# Antibody replacements against an archaeal Sm-like protein

The target is a putative snRNP Sm-like protein from Methanopyri, possibly just one domain of it.

Target sequence: MRPHDCLRDFLDDIVIVELKTGKTLRGRLVSFDGHLNLVLDDCVEIDEDSEVRLGRVLIRGDSVTLISPAEVG

The site spans a helix near the N-terminus, neighbouring strands and loops, and the C-terminal tail, mixing hydrophobic and acidic side chains. The binder is an antibody Fv.

Starting design: VH: EVQLVESGGGLVQPGGSLRLSCAASGFTSDKYYIHWVRQAPGKGLEWVASIYMKTGNAYYADSVKGRFTISADTSKNTAYLQMNSLRAEDTAVYYCARFTWVYIGRSFPLESYWGQGTLVTVSS VL: DIQMTQSPSSLSASVGDRVTITCRASQDINNRLAWYQQKPGKAPKLLIYSASSLQSGVPSRFSGSRSGTDFTLTISSLQPEDFATYYCQQLSPFGGELTFGQGTKVEIK

A model of the two together, with the target as the first chain:
Amino acid sequence: MRPHDCLRDFLDDIVIVELKTGKTLRGRLVSFDGHLNLVLDDCVEIDEDSEVRLGRVLIRGDSVTLISPAEVG
Amino acid sequence: EVQLVESGGGLVQPGGSLRLSCAASGFTSDKYYIHWVRQAPGKGLEWVASIYMKTGNAYYADSVKGRFTISADTSKNTAYLQMNSLRAEDTAVYYCARFTWVYIGRSFPLESYWGQGTLVTVSS
Amino acid sequence: DIQMTQSPSSLSASVGDRVTITCRASQDINNRLAWYQQKPGKAPKLLIYSASSLQSGVPSRFSGSRSGTDFTLTISSLQPEDFATYYCQQLSPFGGELTFGQGTKVEIK
Repeated sequence: MRPHDCLRDFLDDIVIVELKTGKTLRGRLVSFDGHLNLVLDDCVEIDEDSEVRLGRVLIRGDSVTLISPAEVG
Repeated sequence: EVQLVESGGGLVQPGGSLRLSCAASGFTSDKYYIHWVRQAPGKGLEWVASIYMKTGNAYYADSVKGRFTISADTSKNTAYLQMNSLRAEDTAVYYCARFTWVYIGRSFPLESYWGQGTLVTVSS
Repeated sequence: DIQMTQSPSSLSASVGDRVTITCRASQDINNRLAWYQQKPGKAPKLLIYSASSLQSGVPSRFSGSRSGTDFTLTISSLQPEDFATYYCQQLSPFGGELTFGQGTKVEIK
């Protein structure tokens, strides 16, 4: 299984991204590169107390612990 | 209500074939994996195969590569496991399962859904 | 390839006992670990996700913890309904693959 193939499946979908810092991001996966760096659009940083809108962000591949499609509950 | 229902298990001779179905209902999208997990009598859980329903992209455990094929019919929200060249060690209860991260406000729980399983017996 | 090594393979305990089950990952998986309970003839039931997050509807006597690559499921006061087999499972960072521990059977002493 190759991470690149999974990321291709998630293109243009809403994803949740967990970072090594413990932060959780939600956004639309716009693109990724060969180093698994991600571009999310309409990105929001989520914690217990707040949601912070970040807009379009670049996420370094080495900071990601998990990426998955997510559903609104 | 989310529900998974397996079917297609039964008794088959070594070298034979069998197709399992996992019918999913209560879902509103195709952006999820369906997983097959099997459990031999008295043994632990073993992952078999997975498919991403939206794209049909499939993943296999080494023990079944080349013999099993997982596929999806998104119009029916159903995944299939075609099992060929069956062996005695493939005897197991086969579960289908779905795991989905869901966001609810600021919460991000994991939802876990399993069928009740279907028994496959490979025996002379 | 991630391997999950679960111990012990079985244990005997009495109602009211504190029970601890461990699972070791072969490499760093951060908090990507779930715990399941399975009773005979039933599908597994999710207890804990993300190493320590208690699933809705699961009694608070269940808890999970992480120290590096070592993960622990604790039942603070074992109840009759807790006699079952428990599995840890690594959550895939990109989806698709699943990896289970070998299981721990909890039996009545």

Heavy- and light-chain residues carry the prefixes H: and L:, target residues have none, and numbering is sequential along each chain. All structures and outcomes here come from computation, with nothing measured at the bench. Each trial modifies the template, meaning the best design so far.

## H:Y52N and L:R32N

H:Y52 in CDR-H2 rests against D9, F10 and P69, while L:R32 in CDR-L1 touches L66 and hydrogen-bonds to the T65 backbone. What happens when both become asparagine?

The variant is expected to be a far weaker binder, and it cannot be placed reliably on the target. Asparagine may be too short for either role, though the two effects cannot be separated.

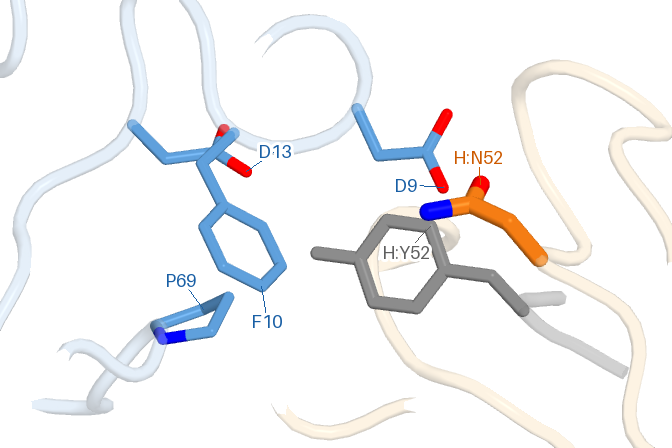
H:Y52N near D9, F10, D13 and P69, with the old side chain gray, the new one orange and target residues blue. Each close-up shows one of several predicted models, with close polar atoms joined by dashes; some don't hold up in repeat predictions, and the text doesn't count them.

## H:Y52L and L:G95A

L:G95 in CDR-L3 has no consistent target contact. How does alanine there fare, with leucine replacing the H:Y52 ring beside D9, F10 and P69?

A much weaker binder is expected, with no dependable pose. Leucine is hydrophobic but may be a poor match for a flat ring, and alanine could also restrict the light-chain loop.

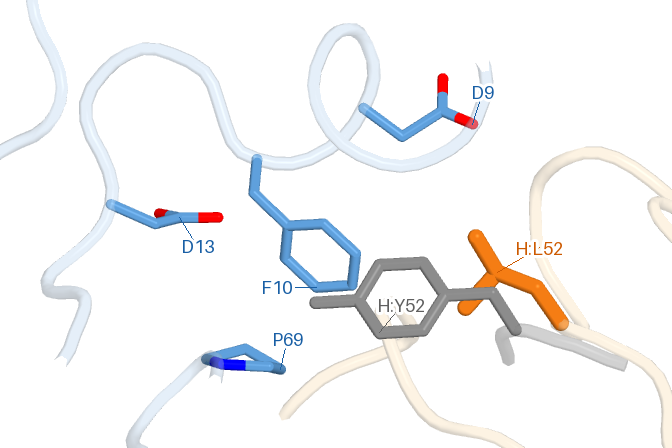
H:Y52L beside target D9, F10, D13 and P69.

## H:Y52P and H:F108T

H:F108 in CDR-H3 lies against I16 and T24. What if it becomes threonine while H:Y52, on the target helix, becomes proline?

This pair is expected to bind far more weakly. Its docking is uncertain. Proline removes the tyrosine ring and may distort CDR-H2, so the result says little about threonine alone.

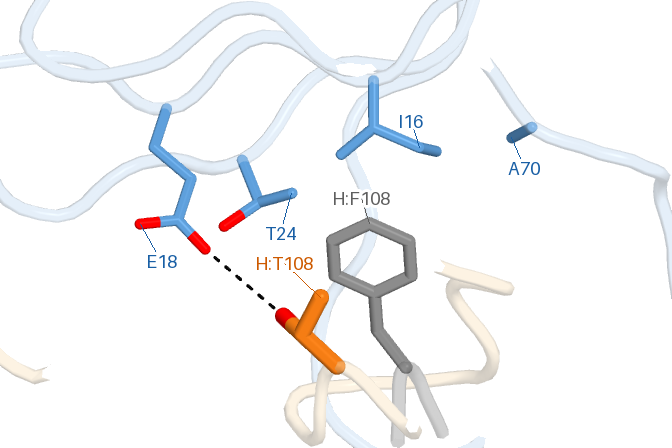
H:F108T with target I16, E18, T24 and A70.

## L:P93L

L:P93 in CDR-L3 shares a backbone hydrogen bond with I67. What does leucine do here?

It is expected to give a weaker binder, so the starting design remains the template. Leucine keeps the bond and adds packing against V64, T65 and L66. Elsewhere, however, H:Y103 loses its packing with E71, and H:I104 with G73. The local gain may come at the expense of the hold on the tail.

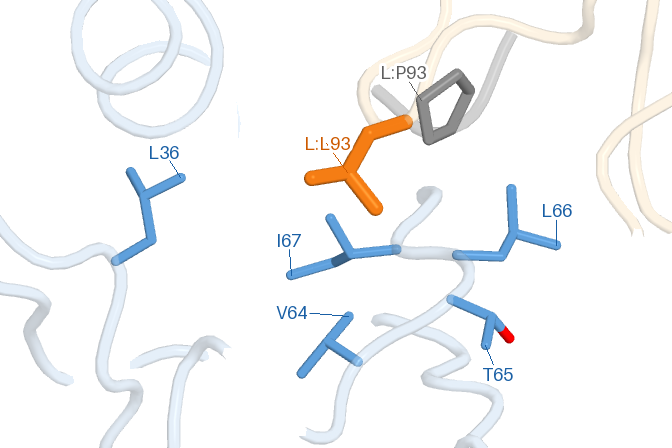
L:P93L among target L36, V64, T65, L66 and I67.

## H:W101F and L:N30S

H:W101 in CDR-H3 touches L66 and bonds backbone to backbone with E71, while L:N30 in CDR-L1 meets T65. What follows from a smaller side chain at each?

The result is expected to be a stronger binder, and it becomes the template. H:F101 retains tryptophan's contacts and adds S68, while L:S30 still meets T65. H:N57 also reaches M1, and H:Y103 reaches I14. The smaller ring may seat better against the strand, but either replacement could be responsible.

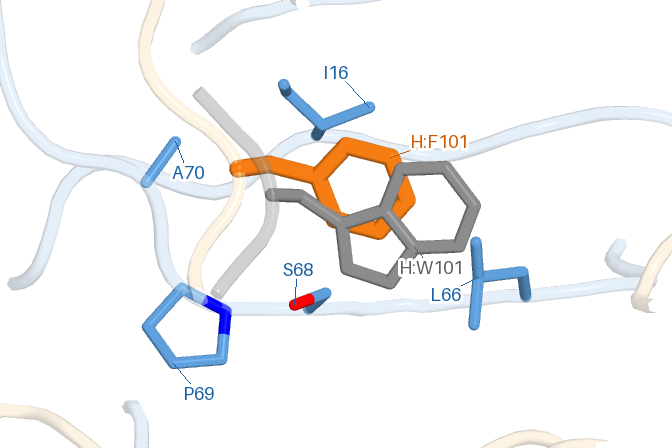
H:W101F facing target I16, L66, S68, P69 and A70.

## H:Y52A and H:N57D

In CDR-H2, H:N57 touches M1 and hydrogen-bonds to D9, which H:Y52 also contacts. How does the template respond to alanine at H:52 and aspartate at H:57?

Predicted binding is far weaker, and no clear pose emerges. Alanine probably leaves a gap over F10 and P69, while aspartate may repel the acidic D9.

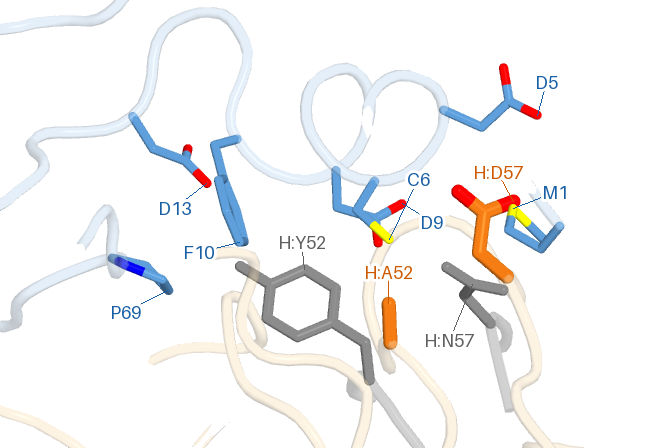
H:N57D and H:Y52A near target M1, D9, F10 and P69.

## H:S29N and H:Y103I

In the template, H:S29 of CDR-H1 hydrogen-bonds to E71. H:Y103 of CDR-H3 contacts I14, R26 and A70 through V72, with backbone bonds to E71 and G73. What comes of asparagine and isoleucine, respectively?

Expect a weaker binder. The pose shifts, with H:N29 against G73 and H:I103 only grazing L66. H:Y33 and H:Y59 find new hydrogen bonds on the helix, but H:R98 loses its salt bridge to E71. This suggests that the broad tyrosine helps anchor the tail, although H:S29N may contribute too.

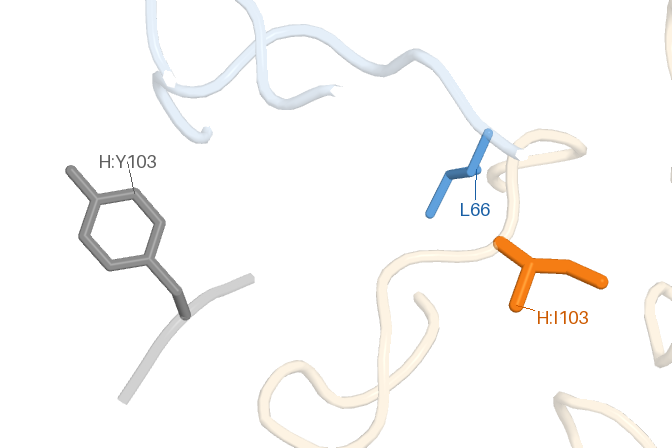
H:Y103I near target L66, with the old binder laid onto the new pose.

## H:F101Q and L:P93Y

H:F101 lies on L66 and S68 and bonds to the E71 backbone, as L:P93 does to that of I67. How do glutamine and tyrosine compare?

Together they are expected to make a weaker binder. H:Q101 merely brushes S68, L:Y93 finds no lasting contact, and their backbone bonds disappear. Glutamine may be too polar for the L66 surface, and tyrosine too bulky for its slot.

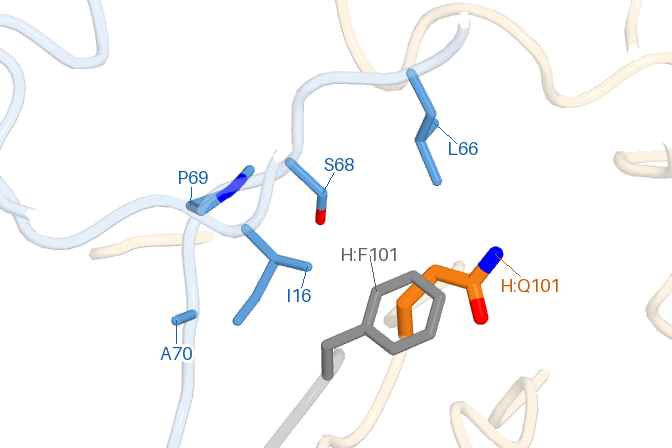
H:F101Q alongside target I16, L66, S68, P69 and A70.

## H:Y52R

H:Y52 covers D9, F10 and P69, close to the acidic D13. What is the effect of arginine alone?

The design is expected to be a far weaker binder. Yet arginine keeps those packing partners, hydrogen-bonds to the D9 backbone and forms salt bridges with D9 and D13. The contacts do not explain the loss. Perhaps the ring's shape matters more than charge pairing, which must repay the cost of shedding water.

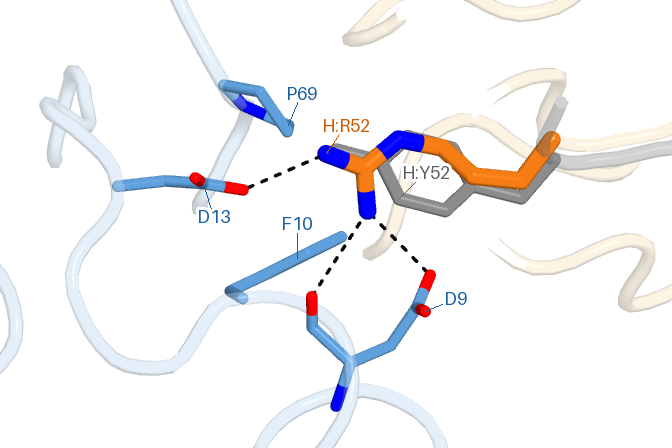
H:Y52R amid target D9, F10, D13 and P69.

## H:Y52L and L:S30A

L:S30 touches T65, and H:Y52 spans D9, F10 and P69. What if they become alanine and leucine, respectively?

Much weaker binding is predicted. L:A30 still touches T65, but H:L52 retains only D9, and H:S29 loses its bond to E71. Lost coverage of F10 and P69 is the likelier cause, suggesting that hydrophobicity alone is insufficient.

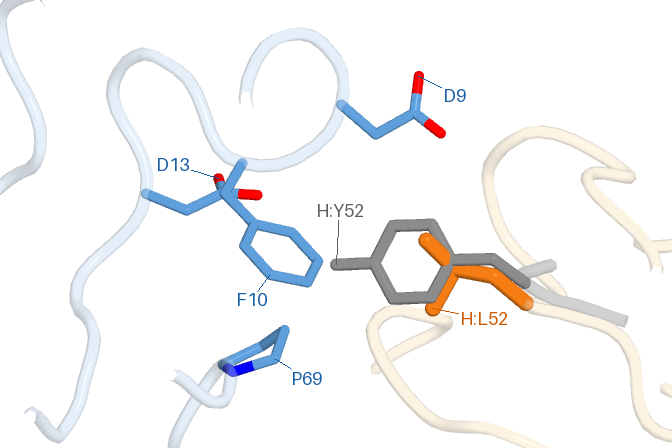
H:Y52L shown with target D9, F10, D13 and P69.

## H:Y52R and L:R32N

L:R32 holds the T65 backbone and leans on L66. How does asparagine there combine with arginine in place of the helix-facing H:Y52?

The combination is expected to be a far weaker binder, and its pose is unresolved. H:Y52R could account for that by itself, leaving the importance of L:R32 open.

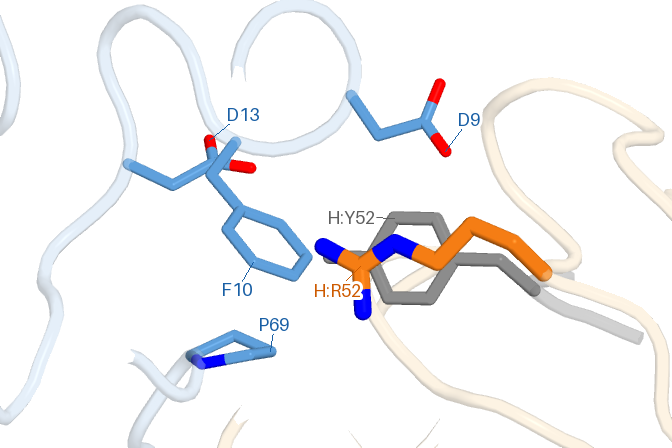
H:Y52R near target D9, F10, D13 and P69, with the variant laid onto the earlier design's pose.

## H:Y52R and H:F101Q

H:Y52 meets D9, F10 and P69, and H:F101 meets L66 and S68. What happens when both rings give way to polar side chains?

A far weaker binder is the expectation. In a shifted pose, H:R52 forms a salt bridge with D13 but leaves P69, and H:Q101 bonds to the backbone of V72 instead of E71. New hydrogen bonds from H:Y33 and H:Y59 to D9 apparently cannot make up for the lost aromatic packing.

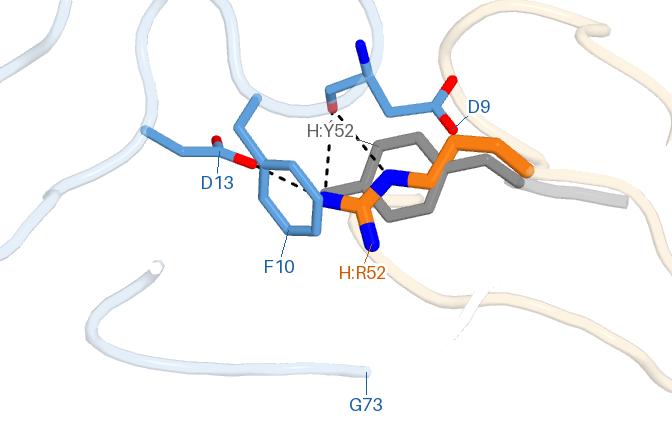
H:Y52R with target D9, F10, D13 and G73, the old binder superimposed on the new pose.

## H:Y52L and H:R106H

H:R106 in CDR-H3 lies along I46, D49, S50 and E51. What does histidine there bring, alongside leucine for H:Y52 at the helix?

This variant is expected to bind much more weakly, and it has no trustworthy pose. Histidine, shorter and mostly neutral, may suit the acidic turn less well. However, every variant with H:Y52L fares similarly, so histidine's share is unknown.

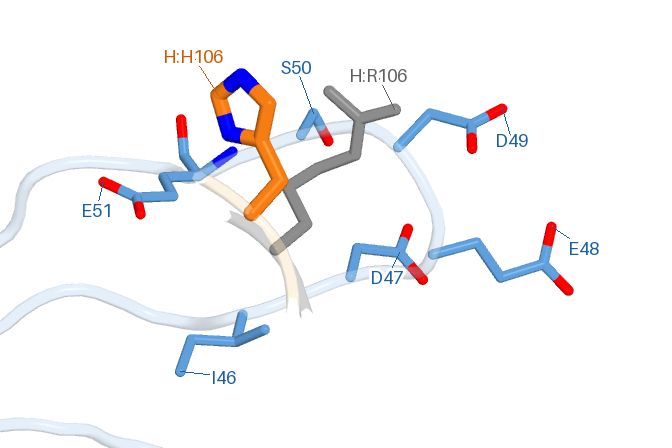
H:R106H beside the target stretch from I46 to E51.

## H:Y52R and L:F94L

L:F94 in CDR-L3 nestles among P3, C6, L7 and I67, while H:Y52 meets the same helix at D9 and F10. How do leucine and arginine serve in their respective places?

They are expected to yield a far weaker binder, whose placement is uncertain. Leucine might underfill the hydrophobic patch, but H:Y52R is probably explanation enough.

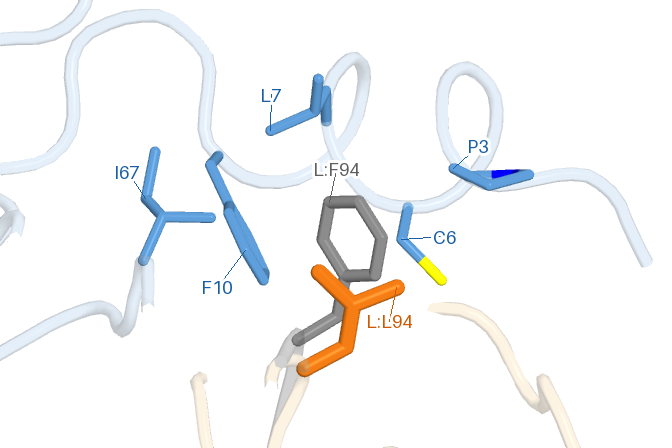
L:F94L among target P3, C6, L7, F10 and I67.

## L:L91S

L:L91 in CDR-L3 makes only glancing contact with L66. What does a small, polar serine change?

This design is expected to be a stronger binder and is carried forward as the template. Serine has no stable target contact itself, but H:V102 now rests against E71. The benefit seems indirect, perhaps because less bulk lets CDR-H3 settle against the tail.

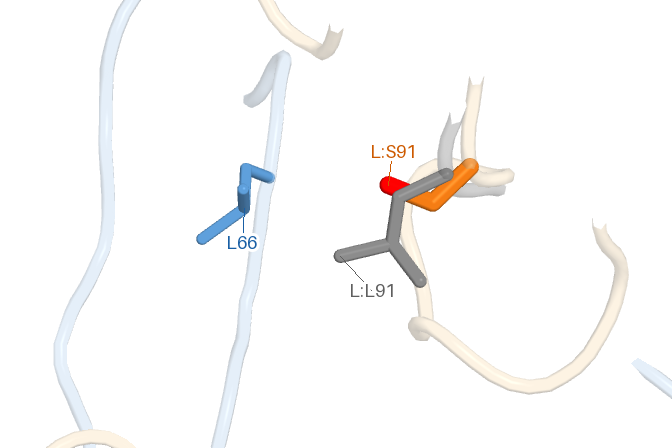
L:L91S near target L66.

## H:F108T and L:P93M

H:F108 covers I16 and T24, and L:P93 bonds to the I67 backbone. What results from threonine at the first and methionine at the second?

A stronger binder is expected, and both replacements join the template. H:T108 keeps only I16, while L:M93 preserves the backbone bond and adds packing along V64, T65 and L66.

Leucine at L:93 makes the same contacts yet is predicted to weaken binding, so these contacts cannot be the whole explanation. Flexible, unbranched methionine may fit without disturbing the hold on the tail, but H:F108T or the changed template could also matter.

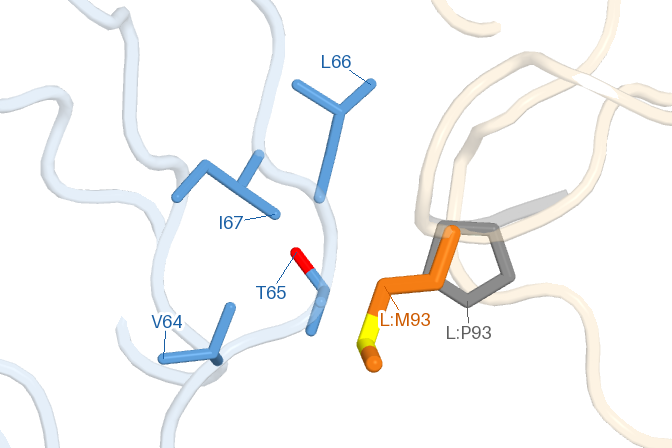
L:P93M along target V64, T65, L66 and I67.

## L:S50W

L:S50 in CDR-L2 scarcely reaches E18. What happens with a large tryptophan there?

The variant is expected to be a weaker binder, so serine stays. Tryptophan reaches I16, the H:G105 backbone bonds to R26, and L:F94 gains F10, but H:F101 loses L66. The added bulk may displace a contact worth more than the new ones.

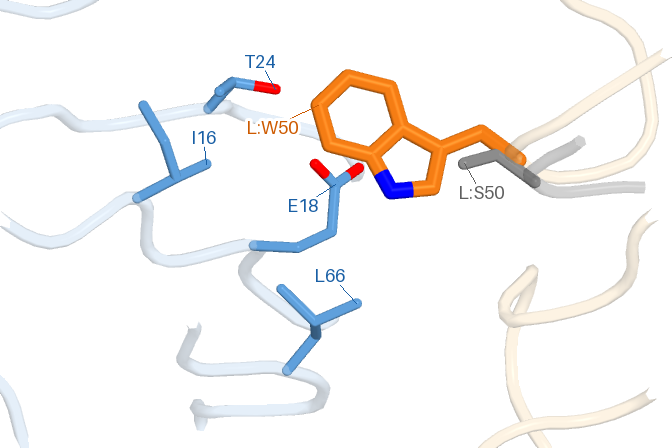
L:S50W near target I16, E18, T24 and L66.

## The resulting design

The best design overall carries H:W101F, H:F108T, L:N30S, L:L91S and L:P93M. It is expected to be a far stronger binder than the start, and its interface is modelled with confidence.

Final design: VH: EVQLVESGGGLVQPGGSLRLSCAASGFTSDKYYIHWVRQAPGKGLEWVASIYMKTGNAYYADSVKGRFTISADTSKNTAYLQMNSLRAEDTAVYYCARFTFVYIGRSTPLESYWGQGTLVTVSS VL: DIQMTQSPSSLSASVGDRVTITCRASQDISNRLAWYQQKPGKAPKLLIYSASSLQSGVPSRFSGSRSGTDFTLTISSLQPEDFATYYCQQSSMFGGELTFGQGTKVEIK

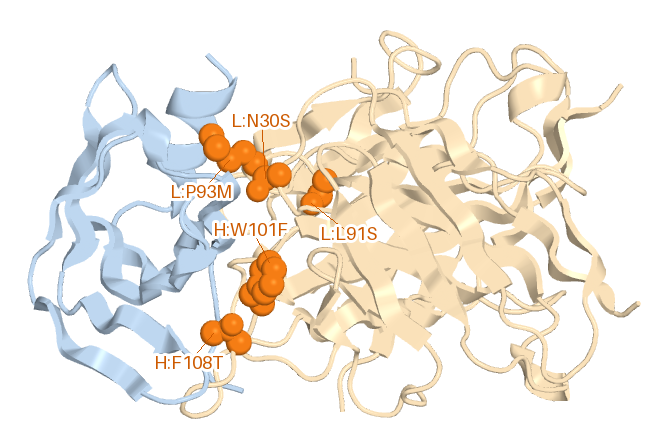
The final complex, with the target pale blue, the binder pale orange and side chains that differ from the start as orange spheres.

## What this target wants from a binder

At the helix, the predictions favor tyrosine at H:52, spanning D9, F10 and nearby P69. Every variant lacking it is expected to bind far more weakly, though only arginine is tried alone and no other aromatic is tried. Around it, the favored design keeps polar H:T55 and H:N57 on D9, positive H:K31 and H:K54 on D13, and aromatic L:F94 among P3, C6, L7 and I67.

Along the last strand and tail, the predictions favor backbone hydrogen bonds supported by well-fitted packing: phenylalanine at H:101, tyrosine at H:103 and methionine at L:93, each judged from paired replacements. Arginines complete this arrangement, with H:R98 at E71, L:R32 at T65 and H:R106 at the acidic turn around D49. Small serines are preferred at L:91 and L:50.

The predictions argue against trading interface rings for polar side chains at H:52 or H:101, and against adding bulk that loosens CDR-H3 from L66 or the tail. Extra contacts, even salt bridges, need to be weighed against the fit they replace.